# Tuning a minibinder against a Planctomycetia histidine kinase

The target is a histidine kinase from Planctomycetia.

Target sequence: MNDVSQPAADATNSDTAAAVWFFSGDLLFASRIRSAAERAGVPFALLGRWPDDAPSLPRWIIVDLSTRAGAAAEIRRLASETFPTAQTIAYGPHVQAQRLSQARQAGYDKVLTRGQFDAALPDIFTAADG

Starting binder sequence: SIEELFRRARELFLELIDQGKLSKEEYFEMFREFKEQFEEYVKEHGLDPEDFREDFEELYEEIIERLRQ

The two are predicted to dock like this:
């Protein structure tokens, strides 16, 4: 039992967060999102599950409700605990209103239909306000 | 191009497999879903999905090889 205090390192990484974390099983759409991130110069990670070791410091955490609805609440909770400054976005088909409502209840910062997310994609990573 | 879209999706899939966080069954389910969605996309663009049959066969074999390691 050597050390009960820790360095104050917890805040500096959130100030430099730049990456996109995308939780989805939809590889085709993931390629489109990676292209948008590349155009903005933003690192991109496609993730199957919450990683044990973070591959990057996320600015955006995006969840595809079509393929990851069952994990969406857990991902939102872990994001709030680990990267509270990251913007959390969930999207899904407009006909799956219950999945969209549940994501709002879980506290995602944005909950979009697939069409709304598609329309936002050209600008989502290039906004200066972030 | 549609060929570039395939290559980009393949790269992402292999990167995901290398993370090792999903089961073999989940990876093959993702392969099947990717194949179905991509073939639909090819047809929607007036092209023949058969032109990608060998590409998907090669991807399947590479998934097997990576999961063996």
């Amino acid at each position: 039992m050597n050390d009960v205090s820790q360095p104050a390192a917890d805040a500096t990484n959130s100030d430099t967060a730049a990456a996109v974390w995308f939780f989805s099983g939809d590889l085709l759409f993931a390629s489109r999102i990676r292209s948008a991130a590349e155009r903005a110069g933003v690192p991109f990670a496609l993730l199957g599950r919450w990683p044990d070791d973070a591959p990057s410091l996320p600015r955006w955490i995006i969840v595809d409700l079509s393929t990851r609805a069952g994990a969406a609440a857990e991902i939102r909770r872990l994001a709030s605990e680990t990267f509270p400054t990251a913007q959390t976005i969930a999207y899904g088909p407009h006909v799956q209103a219950q999945r969209l409502s549940q994501a709002r209840q879980a506290g995602y910062d944005k909950v979009l239909t697939r069409g709304q997310f598609d329309a936002a994609l050209p600008d989502i990573f290039t906004a200066a306000d972030g | 191009s549609i060929e570039e879209l395939f290559r980009r999706a393949r790269e992402l899939f292999l990167e995901l497999i290398d993370q090792g966080k999903l089961s073999k069954e989940e990876y093959f389910e993702m392969f099947r879903e990717f194949k179905e969605q991509f073939e639909e996309y090819v047809k929607e663009h007036g092209l023949d999905p058969e032109d990608f049959r060998e590409d998907f066969e090669e991807l399947y074999e590479e998934i097997i090889e990576r999961l063996r390691q």

All structures and effects described here are computed predictions, and no binding has been measured.

## Around target L27 and R49

The first mutant, F34R, is predicted to bind far worse than the starting design. F34 sits in the binder's second helix and rests against target L27. Arginine replaces that nonpolar ring with a charged group, probably a poor partner for a leucine, and the binder can no longer be placed reliably on the target. The starting design remains the incumbent, the best design so far and the basis for the next mutant.

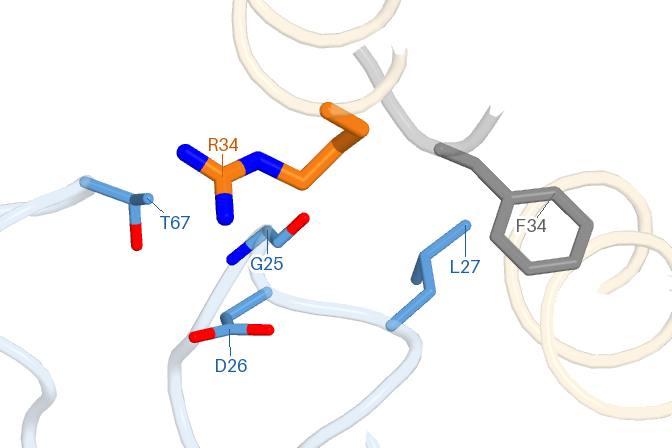
Binder change F34R, with the old side chain in gray, the new one in orange, and target G25, D26, L27 and T67 in blue. Dashes in these pictures mark polar contacts in a single prediction; the text follows the consensus of the predictions, so the two can differ.

With M30A, predicted binding is much weaker. One helical turn from binder F34, M30 lies against target G25 and L27. The mutant has no dependable bound structure to inspect, but alanine is presumably too short to cover this patch, so being nonpolar is not enough.

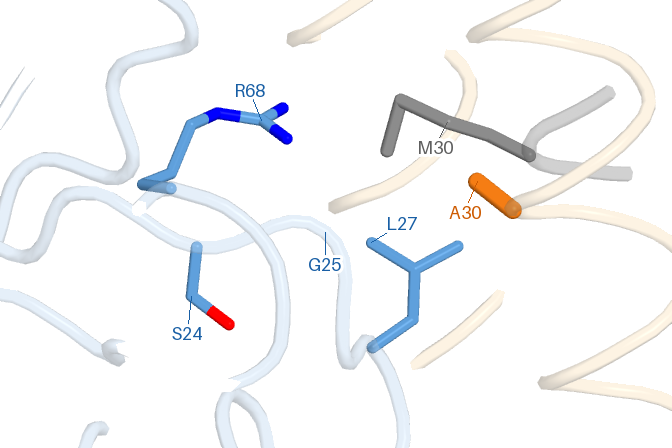
Binder change M30A beside target S24, G25, L27 and R68.

The double change E26G/M30D is strongly disfavored by the calculation. It removes the salt bridge from binder E26 to target R49 and puts a carboxylate where methionine meets target G25 and L27. Glycine may also loosen the second helix. The binding mode becomes uncertain, and either change could be responsible.

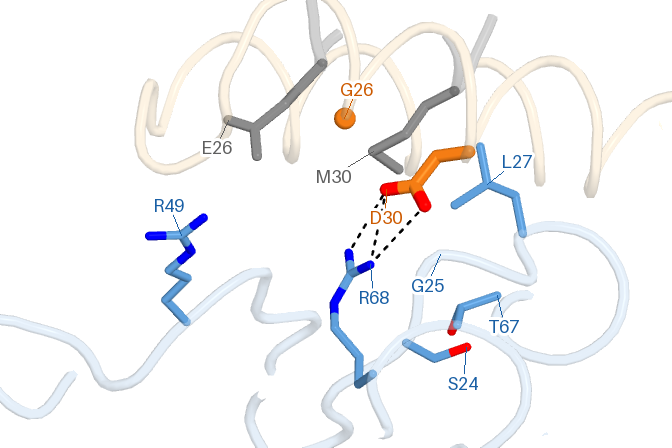
Binder changes E26G/M30D near target G25, L27, R49 and R68.

For Q19V/L22N, predicted affinity is far lower. In the incumbent, Q19 of the first helix hydrogen-bonds to the backbone of target L46, while L22 in the following loop leans on target G48 and R49. A valine side chain cannot form that bond, and asparagine offers less nonpolar surface than leucine. Both may contribute, though no reliable complex emerges to show it.

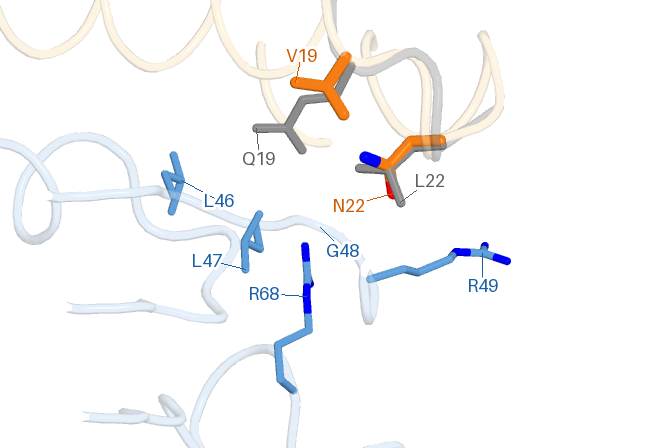
Binder changes Q19V/L22N, overlaid on the earlier design's pose, with target L46, L47, G48 and R49.

F34I is predicted to weaken binding greatly. Isoleucine keeps the position facing target L27 hydrophobic, yet the binder's placement is again uncertain. Charge therefore cannot be the only concern at binder position 34, where the reach or flat shape of the ring seems to matter too.

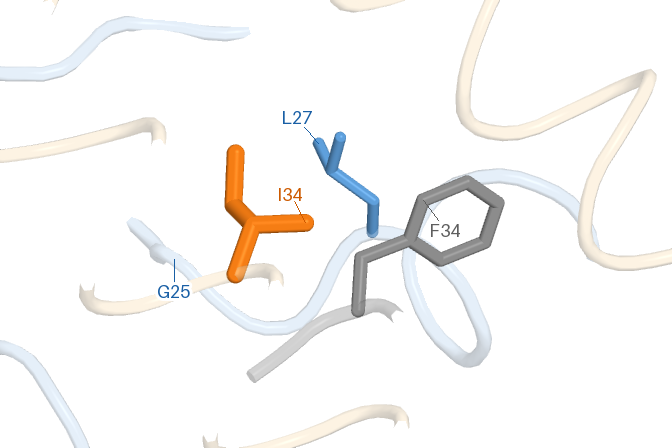
Binder change F34I next to target G25 and L27.

A9K/M30K is predicted to bind much worse. Binder A9 and M30 approach target L27 from different helices, and the mutant turns both into long, charged lysines. No trustworthy arrangement is found. A likely reason is the cost of stripping water from charges beside a leucine, perhaps with crowding where the small alanine sits.

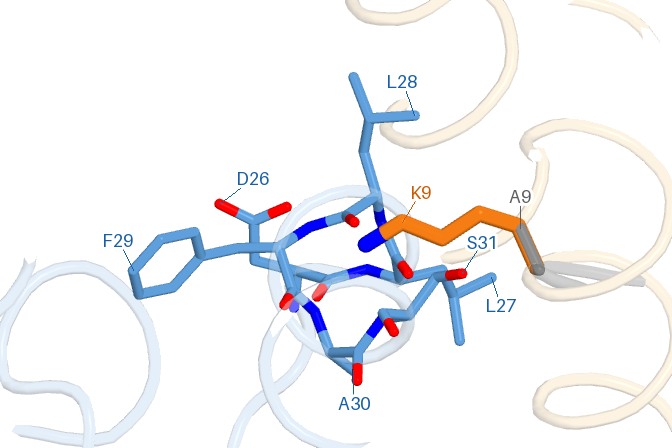
Binder change A9K, superposed on the earlier design's pose, with target residues D26 through S31.

## The first helix and the target's leucines

With L16F, predicted affinity is lower. L16, in the binder's first helix, contacts target L46 and L47. Phenylalanine keeps both and also reaches target G48, but binder L12 loses touch with target S31. The larger ring may nudge the helix out of position, so that a local gain costs fit elsewhere.

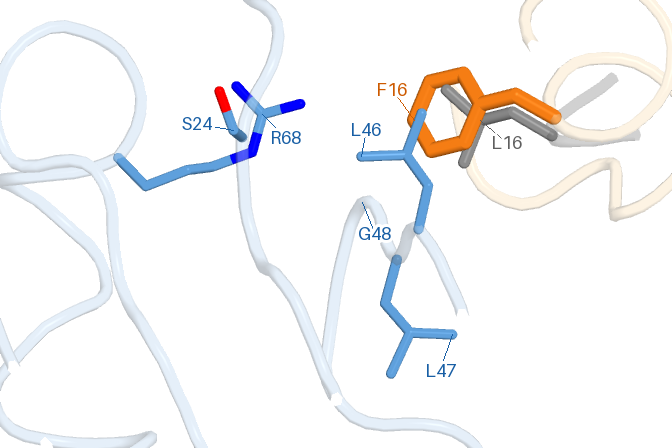
Binder change L16F alongside target L46, L47 and G48.

E11K/F13Y is heavily disfavored by the calculation. Binder E11 forms a salt bridge with target R34, which lysine would turn into a meeting of like charges. Binder F13 touches target L27, and tyrosine adds a polar hydroxyl near that nonpolar contact. The modelled complex is unreliable, and the two effects cannot be separated.

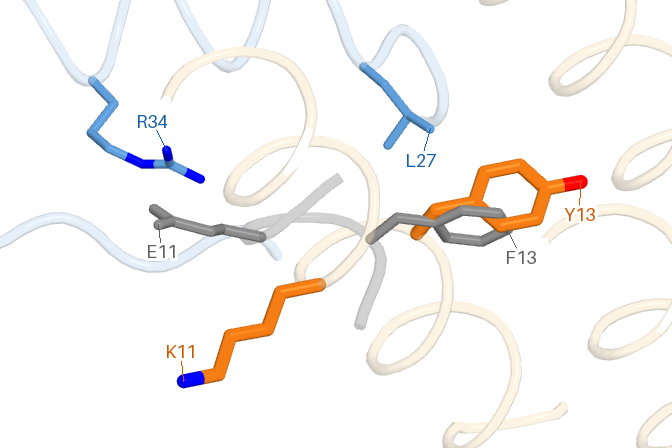
Binder changes E11K/F13Y with target L27 and R34.

For L5W/E11D, predicted binding is weaker. Near the start of the first helix, tryptophan preserves the contact of L5 with target L28 and adds hydrogen bonds to that residue's backbone and to target S31. Aspartate, however, makes no lasting contact, apparently being too short to maintain the salt bridge to target R34. That loss may outweigh the new bonds, although the bulky tryptophan could carry its own cost.

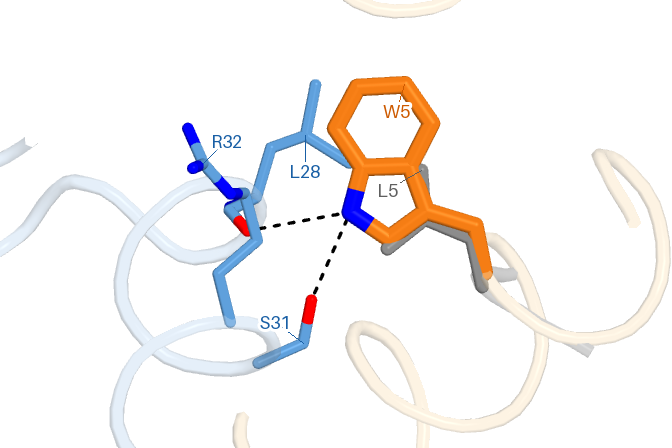
Binder change L5W near target L28, S31 and R32.

F34W is predicted to bind far worse. Tryptophan still offers target L27 an aromatic ring, but a larger one, and the binder finds no convincing position. Together with the arginine and isoleucine mutants, this suggests a site closely matched to phenylalanine, whether through the interface or the binder's own packing.

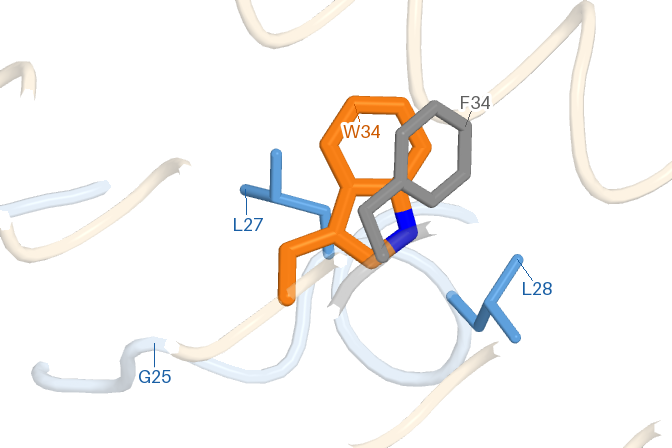
Binder change F34W beside target G25, L27 and L28.

F13L is predicted to strengthen binding, and this mutant replaces the starting design as the incumbent. Leucine contacts target L27 as phenylalanine does. The gains appear farther along the helix, where binder Q19 now rests against target L47 and hydrogen-bonds to the backbone of target G48. A smaller hydrophobic side chain may let the helix settle more snugly.

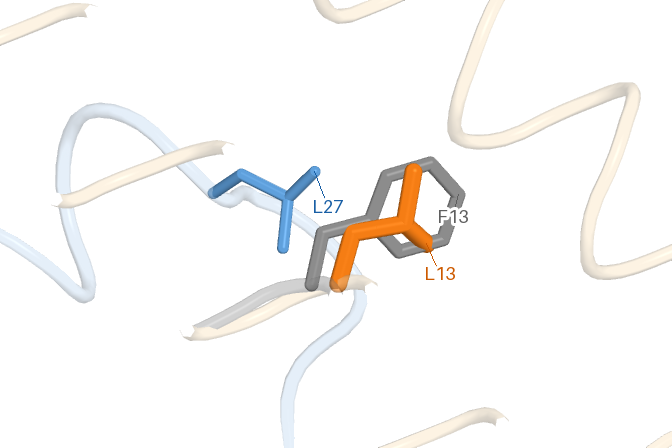
Binder change F13L next to target L27.

## Facing target R34 and L27

With L12R, predicted affinity falls far below that of the new incumbent. Binder L12 nestles among target A30, S31, R34, F44 and L46, between a helix and a strand. Arginine gives up target A30, S31 and F44, picks up L27, and brings its positive charge close to R34.

The salt bridges from binder R8 to target E38 and from binder E11 to target R34 also vanish, as does the contact of binder M30 with target L27. A new bridge from binder E26 to target R68 evidently cannot compensate. Placing a charge in this largely nonpolar site seems to disturb the wider interface.

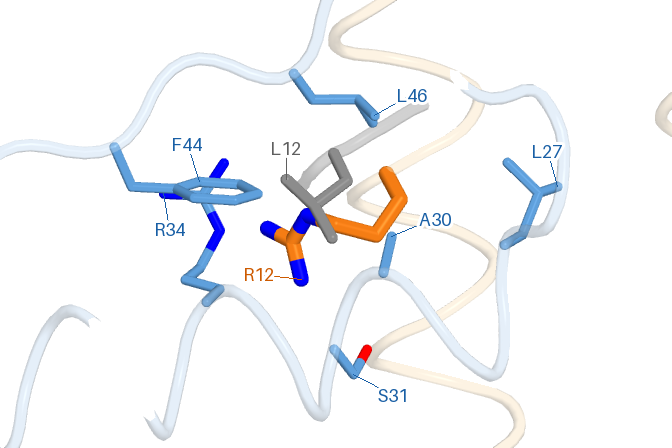
Binder change L12R among target L27, A30, S31, R34, F44 and L46.

R8A/E33R is favored by the calculation, and both changes join F13L in the incumbent. Binder R8 forms a salt bridge with target E38 but also lies near the like charge of target R34. Alanine gives up both interactions and only grazes target S31 and R34. On the second helix, E33 has no persistent target contact, whereas arginine brushes target G25, D26 and T67. Relief of repulsion or a better charge match near target D26 could explain the gain, but this mutant does not separate them.

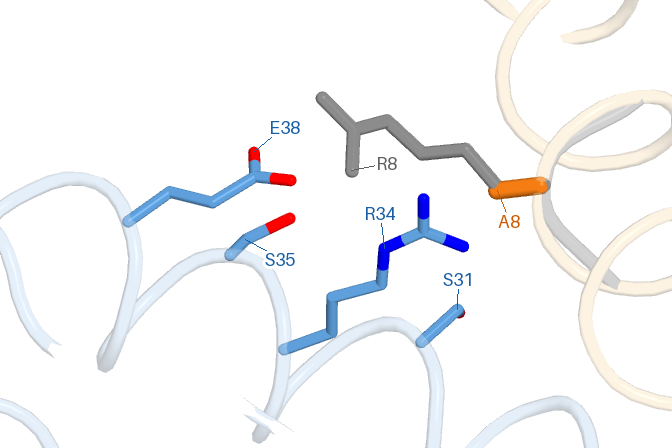
Binder change R8A with target S31, R34, S35 and E38.

For M30I, predicted binding is stronger, and the change is carried into the incumbent. Isoleucine covers target G25 and L27 as methionine does, while binder R33 now sits firmly against target T67. Unlike alanine, aspartate or lysine, isoleucine retains uncharged hydrophobic bulk, and its more rigid, branched shape may suit the patch better than a flexible methionine.

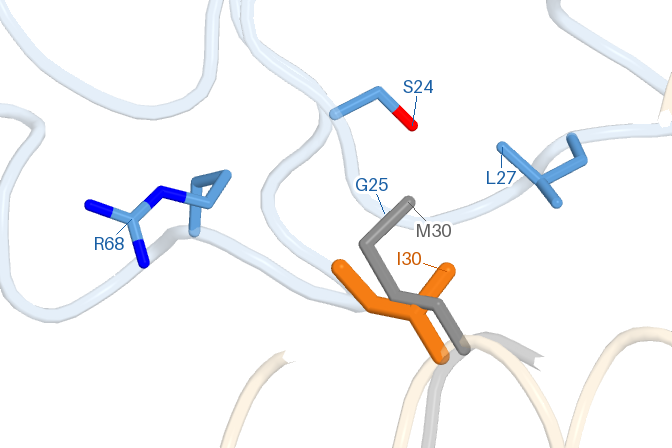
Binder change M30I near target S24, G25, L27 and R68.

L13K is predicted to weaken binding sharply. It exchanges the leucine touching target L27 for a charged side chain, leaving the bound arrangement in doubt. Binder position 13 accepts phenylalanine and does better with leucine, so the likely problem is the loss of nonpolar character.

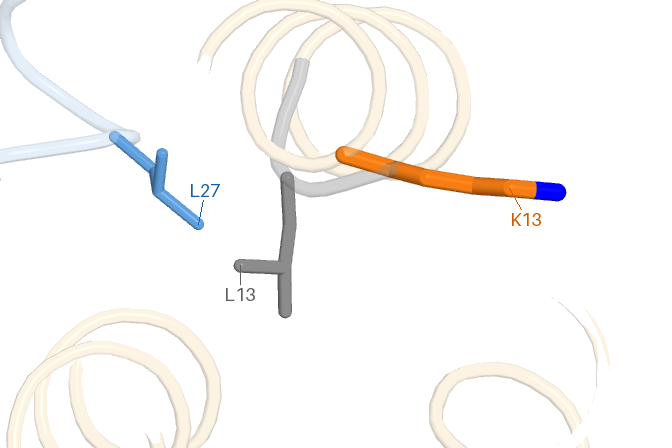
Binder change L13K, overlaid on the earlier design's pose, beside target L27.

With A8R/H45N, predicted affinity is essentially unchanged, and the incumbent stays. The restored arginine hydrogen-bonds to target S31 and S35 and regains the salt bridge with target E38, but again lies close to target R34. Binder position 45, in the second helix, makes no stable target contact with either side chain. Attraction and repulsion may roughly cancel, which cautions against crediting the earlier gain to R8A alone.

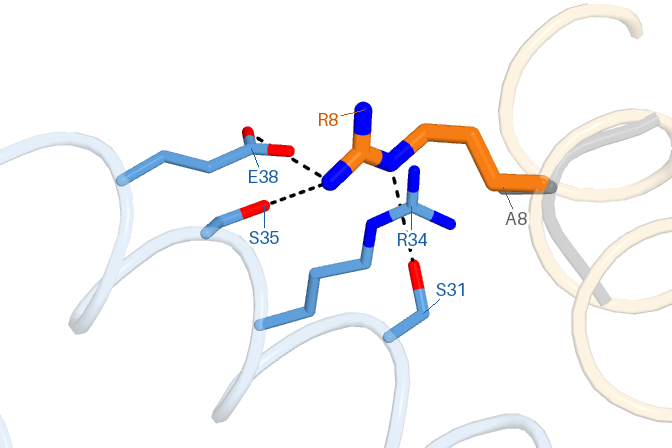
Binder change A8R alongside target S31, R34, S35 and E38.

L5F/L12E is predicted to bind much worse. Phenylalanine only skims target L28, where binder L5 makes solid contact. Glutamate at position 12 keeps target A30, R34 and L46 but loses S31, and it forms a salt bridge with target R34 while binder E11 loses its own. One bridge thus merely replaces another, probably at the price of partly burying a charge, although either change may contribute.

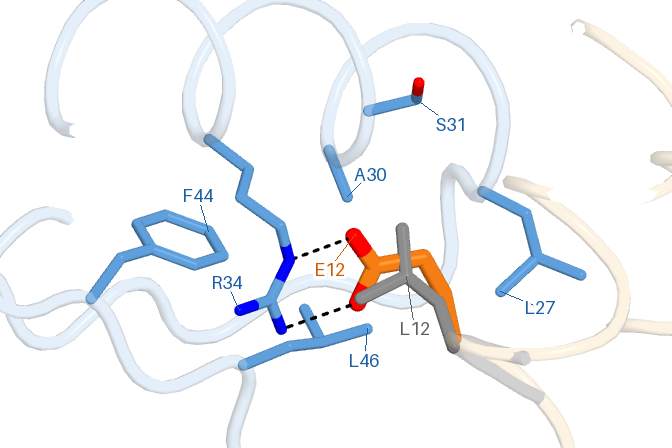
Binder change L12E among target A30, S31, R34, F44 and L46.

L13R is strongly disfavored by the calculation. The leucine facing target L27 again gives way to a positive charge, and no reliable binding mode results. The agreement with the lysine mutant supports the inference that this position needs a hydrophobic side chain.

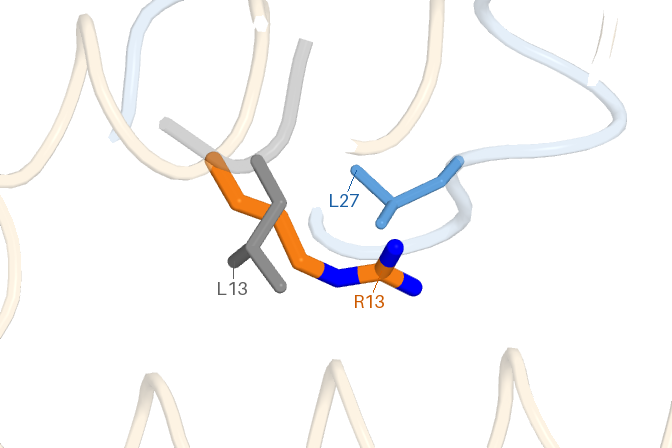
Binder change L13R, superposed on the earlier design's pose, with target L27.

## The whole interface

The best design overall carries R8A/F13L/M30I/E33R. It is predicted to bind far better than the starting design, and its interface is modelled with confidence.

Final binder sequence: SIEELFRAARELLLELIDQGKLSKEEYFEIFRRFKEQFEEYVKEHGLDPEDFREDFEELYEEIIERLRQ

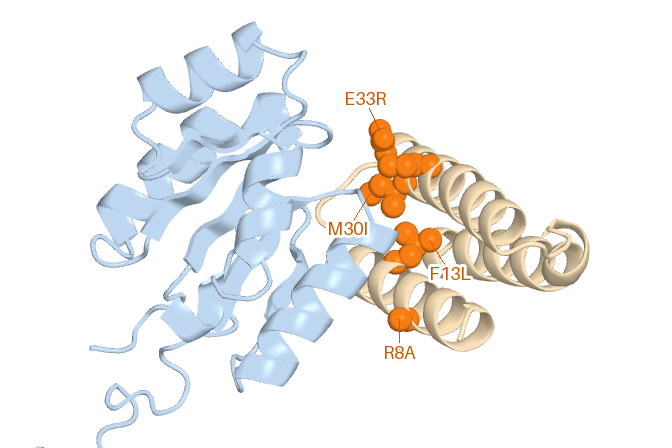
The final complex, with the target in pale blue, the binder in pale orange and the side chains that differ from the start as orange spheres.

The predictions favor a binder that surrounds target L27 with well-fitted nonpolar side chains: alanine at 9, leucine at 13, isoleucine at 30 and phenylalanine at 34. Binder L5, F34 and Q37 cover neighboring target L28. Leucine is also preferred at binder position 12, between the target's helix and strand, and at 16, against target L46 and L47.

Around this core, the favored design keeps polar partners, though their individual contributions are not isolated. Binder E11 pairs with target R34, binder E26 with target R49 and R68, and binder K21 with target D52. Binder Q19 hydrogen-bonds to the target backbone at L46 and G48, and binder R33 lies against target T67. Position 8 appears to tolerate either alanine or arginine.

The predictions argue against charges at binder positions 12, 13 and 34, and probably 30. They also disfavor shrinking position 30 to alanine, enlarging 16 to phenylalanine, or reshaping 34. At these core positions, they reward hydrophobic side chains of the appropriate size and shape more than added bulk or extra polar contacts.